Mutating a minibinder against a Bradyrhizobium short subunit dehydrogenase

The surface that the binder covered on this short subunit dehydrogenase from Bradyrhizobium was largely nonpolar. A helical face ran through its middle, with strand residues to one side and a loop near the C terminus to the other. The binder was a 67-residue, three-helix protein. Every structure and outcome here came from computational prediction, not from measurement in a lab.

Target sequence: MVARGWGRIIFISTSLDTMLDPGHVMYGMTKASGEAFIAALAASLRSTGVTANVLLPGGPIATRMAAEMGDPKALLQPEIMAAPITWLASDASSDVTGRRFIAAKWNTALPPAQAAQAASSPAAWAGYGDTSIKPL

Starting binder: MSEEKKEFVKEALNAMKEAFKNAGGDIRKARESLVKVAKSLLKEAKKKGFDILEVVAATLDAMQRQQ

Predicted structure:
């Protein structure tokens, strides 16, 4: 990737609530570490043509475990991940790095660059705790 | 992967685990500690001539397996 001046690194993560869940310490630690590495890679690979970003669903996905709750209408469809993954893997996202994308916020009715801007924030939860994560 | 790289990955795993534990569930502290450690690890991997993507992937894989 770096030798060619082109590459796309996409780390699949989870919500902050799940990441910090004391019942899933090892899972949360792995995801938090992955997001931290993405932030570090984005900084290290700046101007190389290689981008590093985080993508997460933004809510419970319709999976075997979530379907057992008996409320499938409250679940996000796995297909919501397709548009952001496709765009982040494309040449169109060459200037986008070090960002954290929430697939549930990706509005496919918008042009992809606008959808990406609306669905993203800085990777590794920059500003969380000081300026709380909330819609702007 | 070389023995030197494998040892580096073990040390990276331990450093990330320690940083996460020391945050004690505070997301702001976790961000500051984990990102700082990750940046330091990438800098050291570059000095040793390691492929940083390989090292990151190996470290995350080792973390998933949990020793």
């Amino acid at each position: 990737m770096v030798a060619r001046g082109w590459g796309r690194i996409i780390f699949i993560s989870t919500s902050l609530d799940t990441m910090l869940d004391p019942g899933h310490v090892m899972y949360g630690m792995t995801k938090a570490s992955g997001e931290a590495f993405i932030a570090a890679l984005a900084a290290s690979l700046r101007s190389t043509g290689v981008t590093a970003n985080v993508l997460l669903p933004g809510g419970p996905i319709a999976t075997r475990m979530a379907a057992e709750m008996g409320d499938p209408k409250a679940l996000l469809q796995p297909e919501i991940m397709a548009a952001p993954i496709t765009w982040l893997a494309s040449d169109a996202s060459s200037d986008v790095t070090g960002r954290r994308f929430i697939a549930a916020k990706w509005n496919t009715a918008l042009p992809p660059a606008q959808a990406a801007q609306a669905a993203s924030s800085p990777a590794a939860w920059a500003g969380y705790g000081d300026t709380s994560i909330k819609p702007l | 992967m070389s023995e030197e790289k494998k040892e580096f990955v073990k040390e990276a795993l331990n450093a990330m685990k320690e940083a996460f534990k020391n945050a004690g569930g505070d997301i702001r502290k976790a961000r500051e500690s984990l990102v700082k450690v990750a940046k330091s690890l990438l800098k050291e991997a570059k000095k040793k001539g390691f492929d940083i993507l390989e090292v990151v992937a190996a470290t995350l894989d080792a973390m998933q397996r949990q020793q």

At each step, a script made mutations in the best binder so far, called the template, and the variant was compared with it. Mutations always refer to the binder, and the starting design was the first template.

Should L42V+K46R be made, the prediction ran, recognition of the target would continue essentially unaltered. Binder V42 kept the leucine's contacts with target A40 and L41 and added F37. Binder R46 hydrogen-bonded to target S44, as the lysine had, and to its backbone too. A few contacts faded elsewhere, and the template stayed.

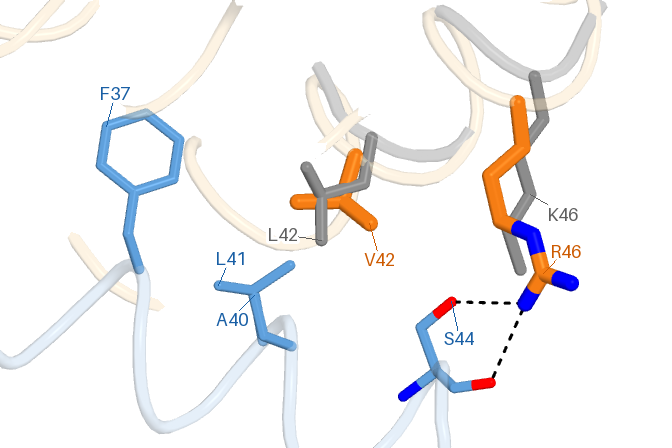
L42V+K46R beside target F37, A40, L41 and S44, with old side chains gray, new ones orange and target residues blue. Dashes in these pictures mark polar contacts in a single prediction; a bond that most other predictions lack is treated as absent in the text.

Seemingly, the M16F+I27Q+R31T+L42Y variant's predicted affinity was far lower than the template's. The model could not place it reliably, so no new contacts could be read. Binder I27 had lain against target L16, L20, W125 and Y128, an oily patch that probably suits glutamine poorly, but any of the four mutations could have been responsible.

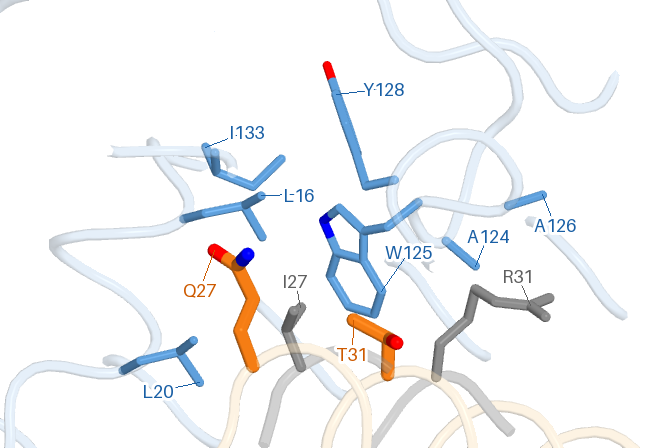
I27Q and R31T with target L16, L20, W125 and Y128.

The L42V+L53I mutations spared predicted affinity for the target. Binder V42 touched target F37 and A40, while binder I53 kept target M1 and I9 and traded L41 for L45. Both sites apparently accepted one aliphatic side chain for another, and the template was retained.

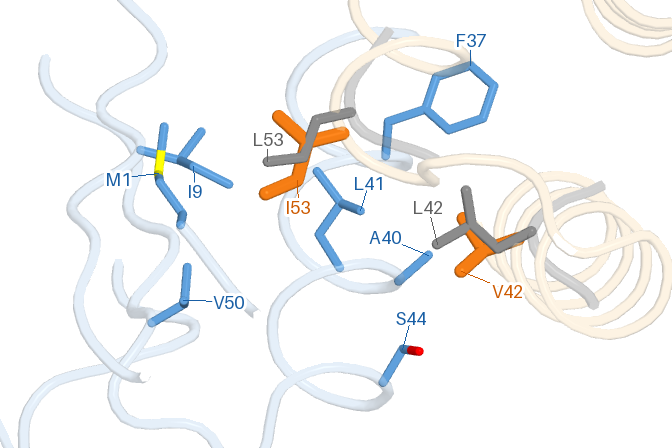
L53I and L42V with target M1, I9, F37, A40 and L41.

For the M16Q+A38G variant, the predicted strength of binding shrank, and its position on the target was uncertain. Binder M16 had rested on target S33 and F37, and binder A38 on target A36 and F37. Glutamine is more polar than methionine, and glycine both removes a methyl group and loosens a helix, so either could have weakened the packing around that phenylalanine.

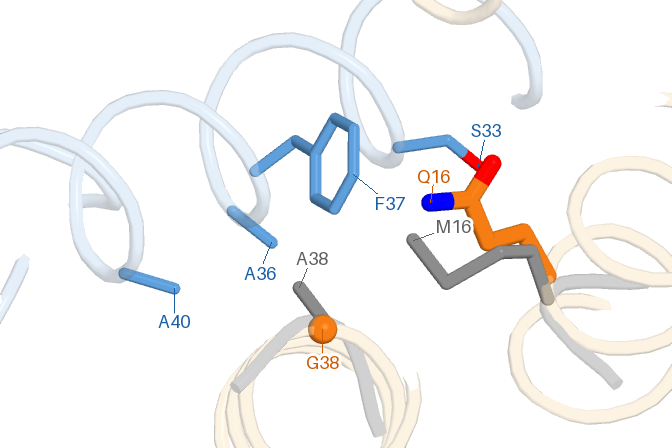
M16Q and A38G with target S33, A36, F37 and A40.

Under K17M+K39Y+L42M+Q66I, predicted affinity went down. Binder M17 still met target M29, binder Y39 added target A43, binder M42 added target F37, and binder I66 settled against target M26, which the glutamine had only grazed. Meanwhile binder R31 lost target A126, and binder I52 lost target L41. These contacts did not clearly explain the decline, a reminder that added packing need not improve a design.

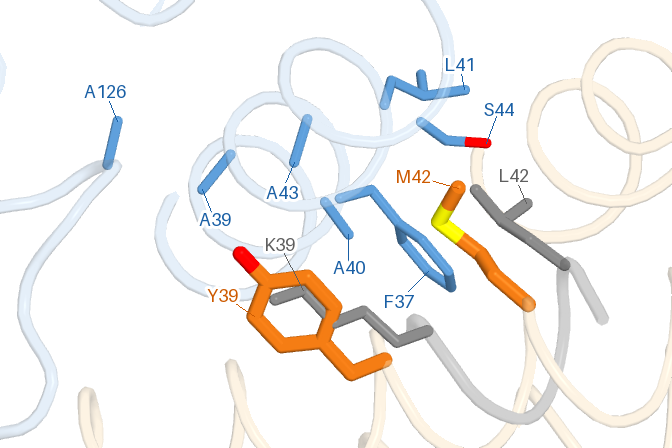
L42M and K39Y with target F37, A40, L41 and A43.

L42I+I52T was evaluated for its effect on binding, and the computed call was neutral, leaving the template in place. Binder I42 matched the leucine's contacts with target A40 and L41. The smaller, more polar binder T52 nearly let go of target L41, suggesting that this contact carried little weight.

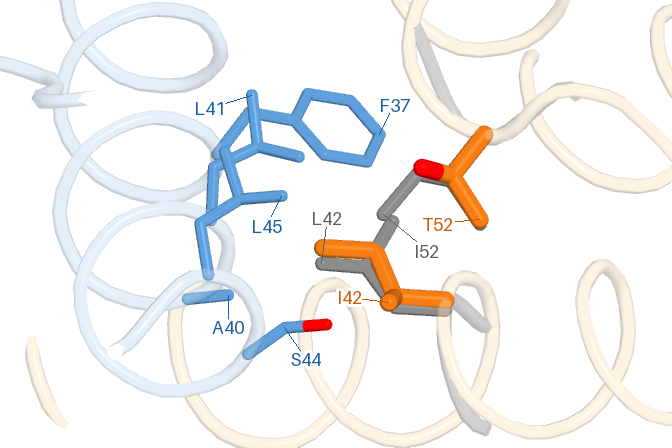
L42I and I52T with target F37, A40, L41 and L45.

Should A30Q+L42Y be made, recognition of the target was expected to deteriorate. No dependable binding arrangement emerged. Binder A30 had only brushed target W125, whereas binder L42 had sat against target A40 and L41. Both variants with tyrosine at 42 had now fared poorly, so the ring may have been too bulky there, although it was never tested alone.

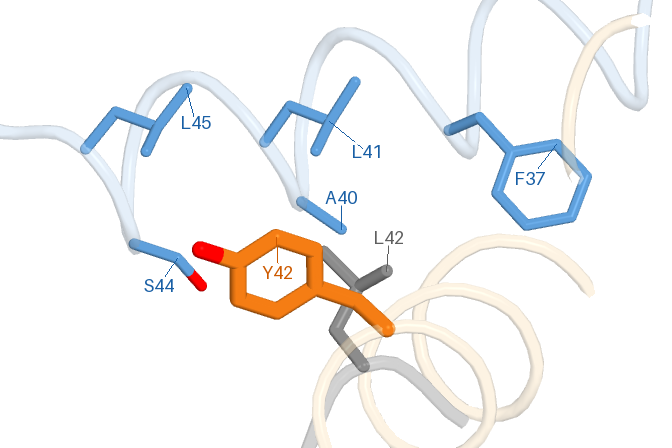
L42Y with target F37, A40, L41 and S44.

The F20L+I27Q+L41A+L53R variant's modelled affinity appeared lower than the template's, and again its placement was unreliable. The mutations shrank binder F20, which had covered target G28, M29 and A32, and binder L41, which had touched target F37. They also put polar groups at binder positions 27 and 53, both facing nonpolar patches. Lost hydrophobic packing was a plausible cause, but could not be assigned to one site.

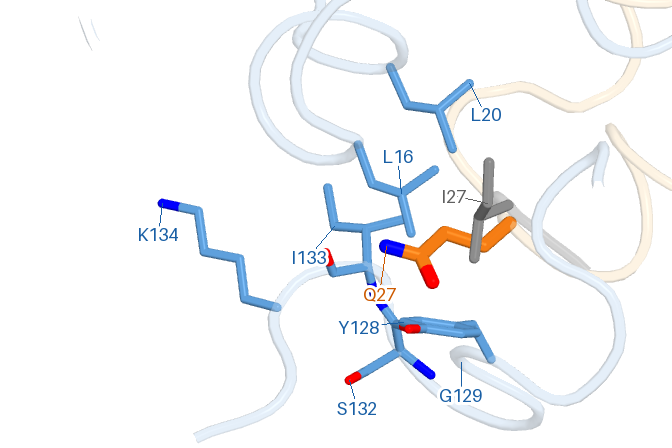
I27Q with target L16, L20 and Y128.

The M16S+K17E+L53F+Q66N mutations compromised predicted affinity. Binder S16 barely reached target S33 and F37, where methionine had packed. Binder F53 kept target I9 but exchanged M1 and L41 for L45 and V50. Binder E17 stayed on target M29, and binder N66 made only glancing contact. Binder A38, I52 and L60 each lost a contact as well, so the central packing may have loosened.

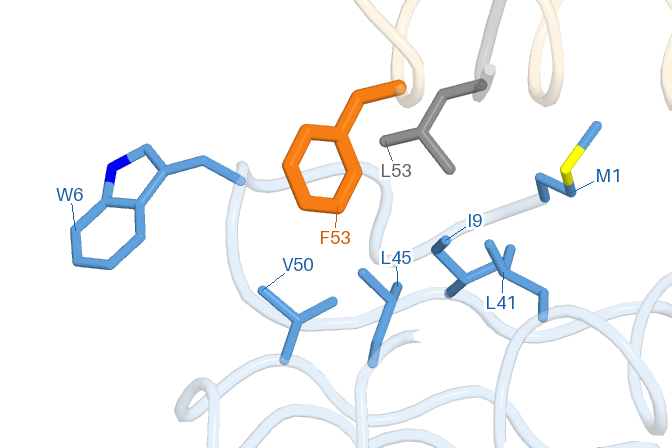
L53F with target M1, I9, L41, L45 and V50.

For the I27V+V56T variant, the predicted strength of binding persisted, and the template did not change. Binder V27 lost target L16, W125 and Y128 but kept L20 and found M19. Binder T56, shaped much like valine, held target F37 while losing L41. Position 27 thus seemed able to take a smaller nonpolar residue.

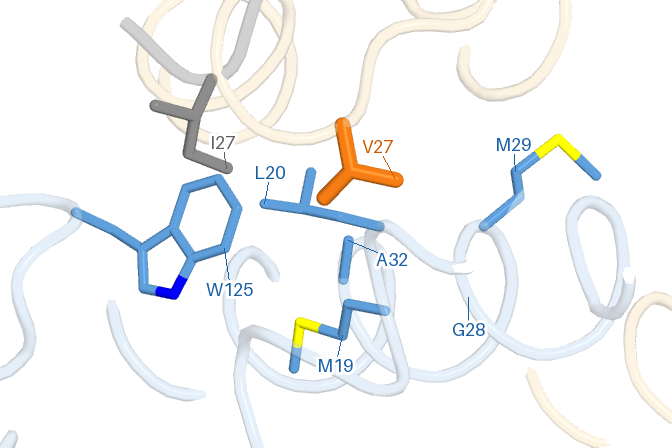
I27V with target M19, L20 and W125, the old binder laid onto the new pose.

Under G25A+A30M, predicted affinity went up, and this variant became the template. Binder A25, in a loop, only skimmed target L20, as the glycine had. Binder M30, however, reached target L20, A32 and W125, where alanine had hardly made contact. Binder R31 gained a hydrogen bond to the backbone of target Y128 while leaving A126, and binder I27 left target L20. The long, flexible methionine probably filled a nonpolar gap, though alanine's stiffening of the loop may also have helped.

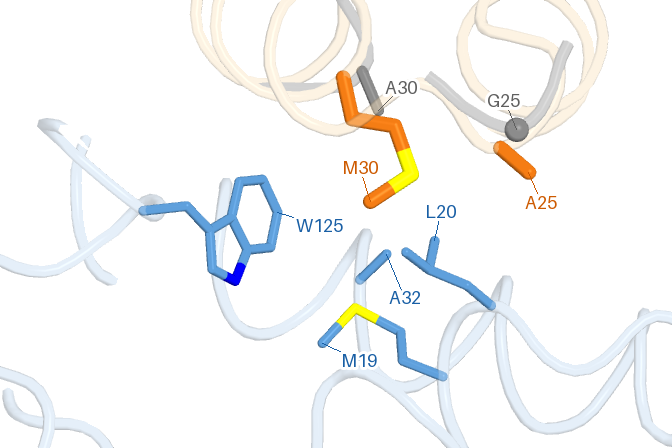
A30M and G25A with target M19, L20, A32 and W125.

L53I+A62E was assessed for its effect on binding, and the computed call was favorable, so both mutations entered the template. Binder I53 again swapped target L41 for L45 while keeping M1 and I9. Binder position 62 had no stable target contact before or after. Binder K46 lost its hydrogen bond to target S44, and binder M63 lost target M29. The contacts did not explain the gain, especially as L53I had earlier been part of a neutral pair.

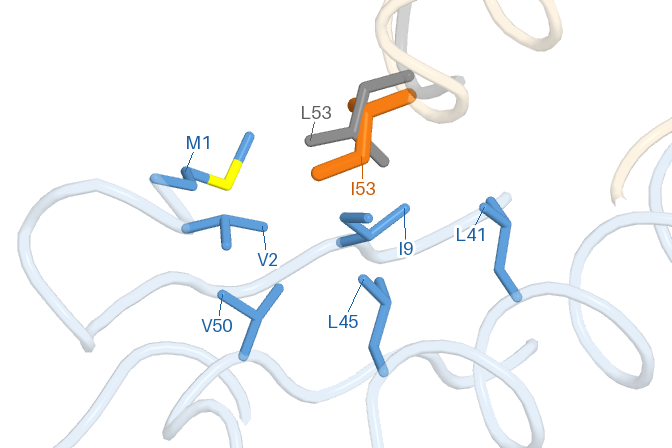
L53I with target M1, I9, L41 and L45.

Should L34N+A38I be made, recognition of the target was predicted to deteriorate sharply. The model found no convincing way to seat this variant. Binder L34 had packed against target A32, and binder A38 against target A36 and F37. Such small target residues let a helix approach closely, so isoleucine may have crowded the fit, while asparagine would have put a polar amide on a nonpolar surface.

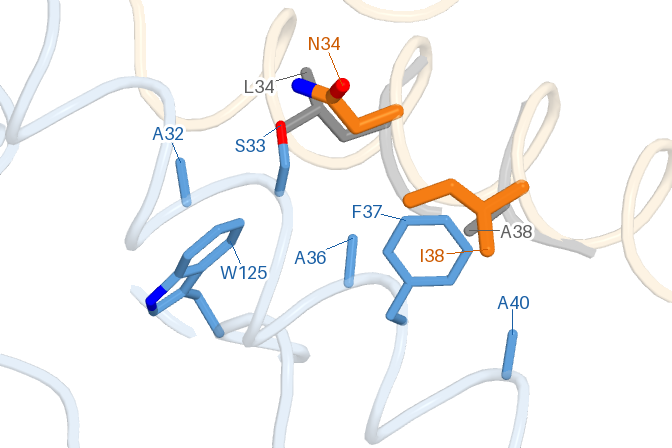
A38I and L34N with target A32, A36 and F37.

Seemingly, the F20Y+L34R variant's computed affinity was far lower than the template's. Binder Y20 kept the phenylalanine's contacts and added a hydrogen bond to the backbone of target M19. Binder R34 left target A32 for W125. Binder I27 lost target W125 and Y128, and binder R28 lost its salt bridge to target D130. A charge at 34 may have disturbed the hold on the target's loop, though the tyrosine could not be cleared.

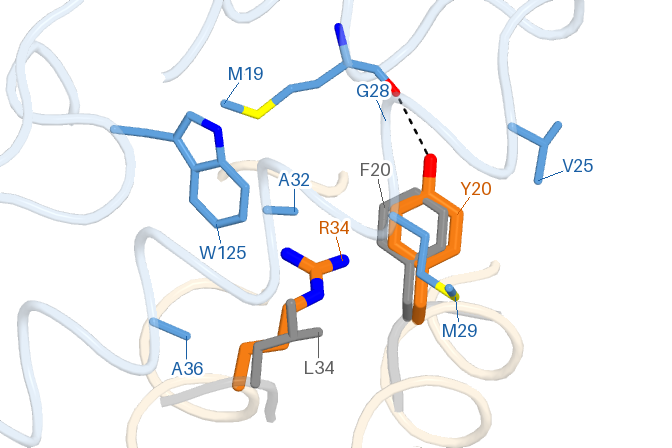
F20Y and L34R with target M19, G28, M29, A32 and W125.

The K17M+K21M+L42V+Q66M mutations boosted predicted affinity and were all carried into the template. Binder M21 gained target V25, which the lysine had not steadily touched, and binder M66 firmed up a faint contact with target M26. Binder M17 stayed on target M29, and binder V42 traded target L41 for F37. Elsewhere, binder V35 gained target A124 and W125, and binder R28 hydrogen-bonded to the backbone of target G129. Wider nonpolar coverage may have helped, but K17M and a nonpolar residue at 66 had also appeared in a weaker variant, so no single mutation earned the credit.

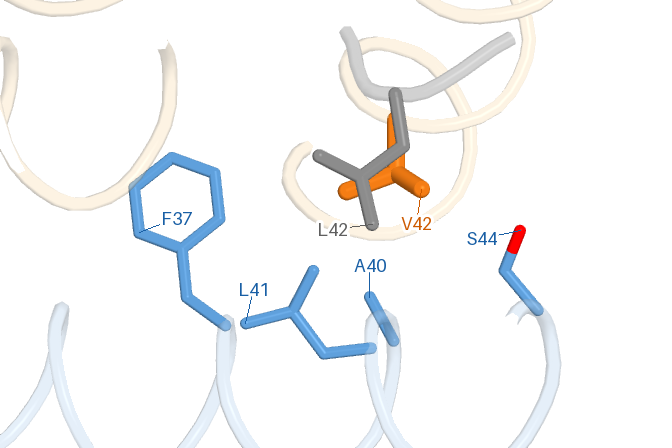
L42V with target F37, A40, L41 and S44.

For the A25L+I53W+M63N+Q67W variant, the predicted strength of binding shrank greatly. Binder L25 gained packing on target L20 and P22, but binder W53 lost target M1 and L45, touching I9 and L41. Binder N63 hydrogen-bonded to target T30 while giving up M29 and S33, and binder W67 lost target Y27. The new hydrogen bond apparently could not offset the lost packing. Like phenylalanine before it, tryptophan may have been a poor fit at 53.

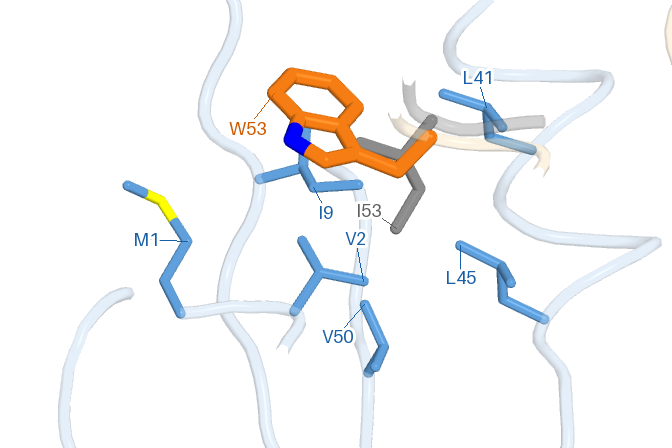
I53W with target M1, I9, L41 and L45.

Under M16Y+L60Y, predicted affinity went down steeply. Binder Y16 preserved the methionine's contacts with target S33 and F37. Binder L60 had nestled among target F11, S33, G34 and F37, whereas the tyrosine touched only G34. Binder V35 also came away from target A124 and W125. The larger, more polar ring probably did not fit the leucine's hollow, though a cost from Y16 remained possible.

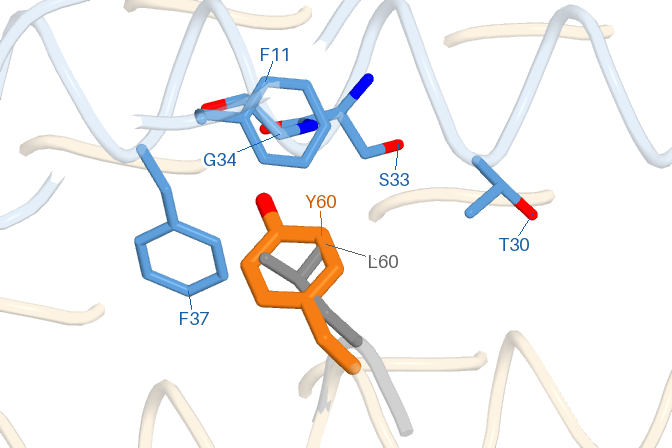
L60Y with target F11, S33, G34 and F37.

R28K+R31L+V35I+A38Y was evaluated for its effect on binding, and the computed call was strongly unfavorable, with no trustworthy complex to inspect. In the template, binder R31 had hydrogen-bonded to the backbone of target W125 and Y128 and formed a salt bridge with D130, which leucine's side chain cannot do. Tyrosine also added great bulk at binder position 38. Either might have been enough, and the milder R28K and V35I could not be judged separately.

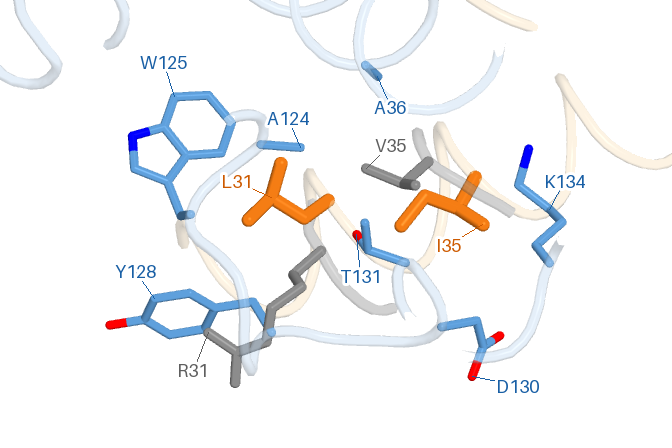
R31L and V35I with target A36, A124, W125, Y128 and D130.

The best design overall therefore combined G25A+A30M, L53I+A62E and K17M+K21M+L42V+Q66M. It was predicted to bind far better than the starting design, and its interface was modelled with confidence.

Final binder: MSEEKKEFVKEALNAMMEAFMNAGADIRKMRESLVKVAKSLVKEAKKKGFDIIEVVAATLDEMQRMQ

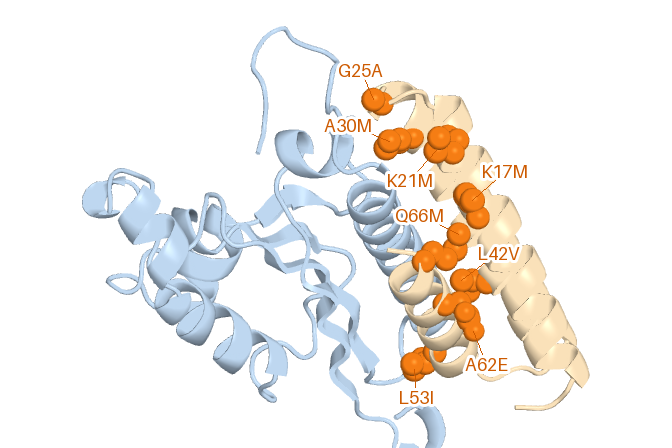
The whole final complex, with the target pale blue, the binder pale orange and side chains that differ from the start as orange spheres.

Taken together, the predictions favored a close nonpolar fit along the target's helical face, with the caution that every mutation was tested in company. Around target F37, binder M16, A38, L41, V42, V56, T59 and L60 formed the core. The favored side chains were methionine at 16, alanine at 38, leucine at 60 and a modest aliphatic residue at 42. Binder F20 and L34 covered target A32, and isoleucine or leucine at binder 53 suited the patch around target M1 and I9.

Toward the target's loop, the predictions favored methionine at binder 30 against target L20 and W125, a nonpolar residue at binder 27, and arginines at binder 28 and 31 to meet the target backbone and D130. Methionines at binder 17, 21, 63 and 66 extended coverage over target V25, M26 and M29, while binder 52 and 56 tolerated threonine. The changes to avoid, on these predictions, were aromatic rings at binder 16, 38, 42, 53 and 60, polar or charged residues at 16, 27, 34, 53 and 63, and any move away from A38 or R31.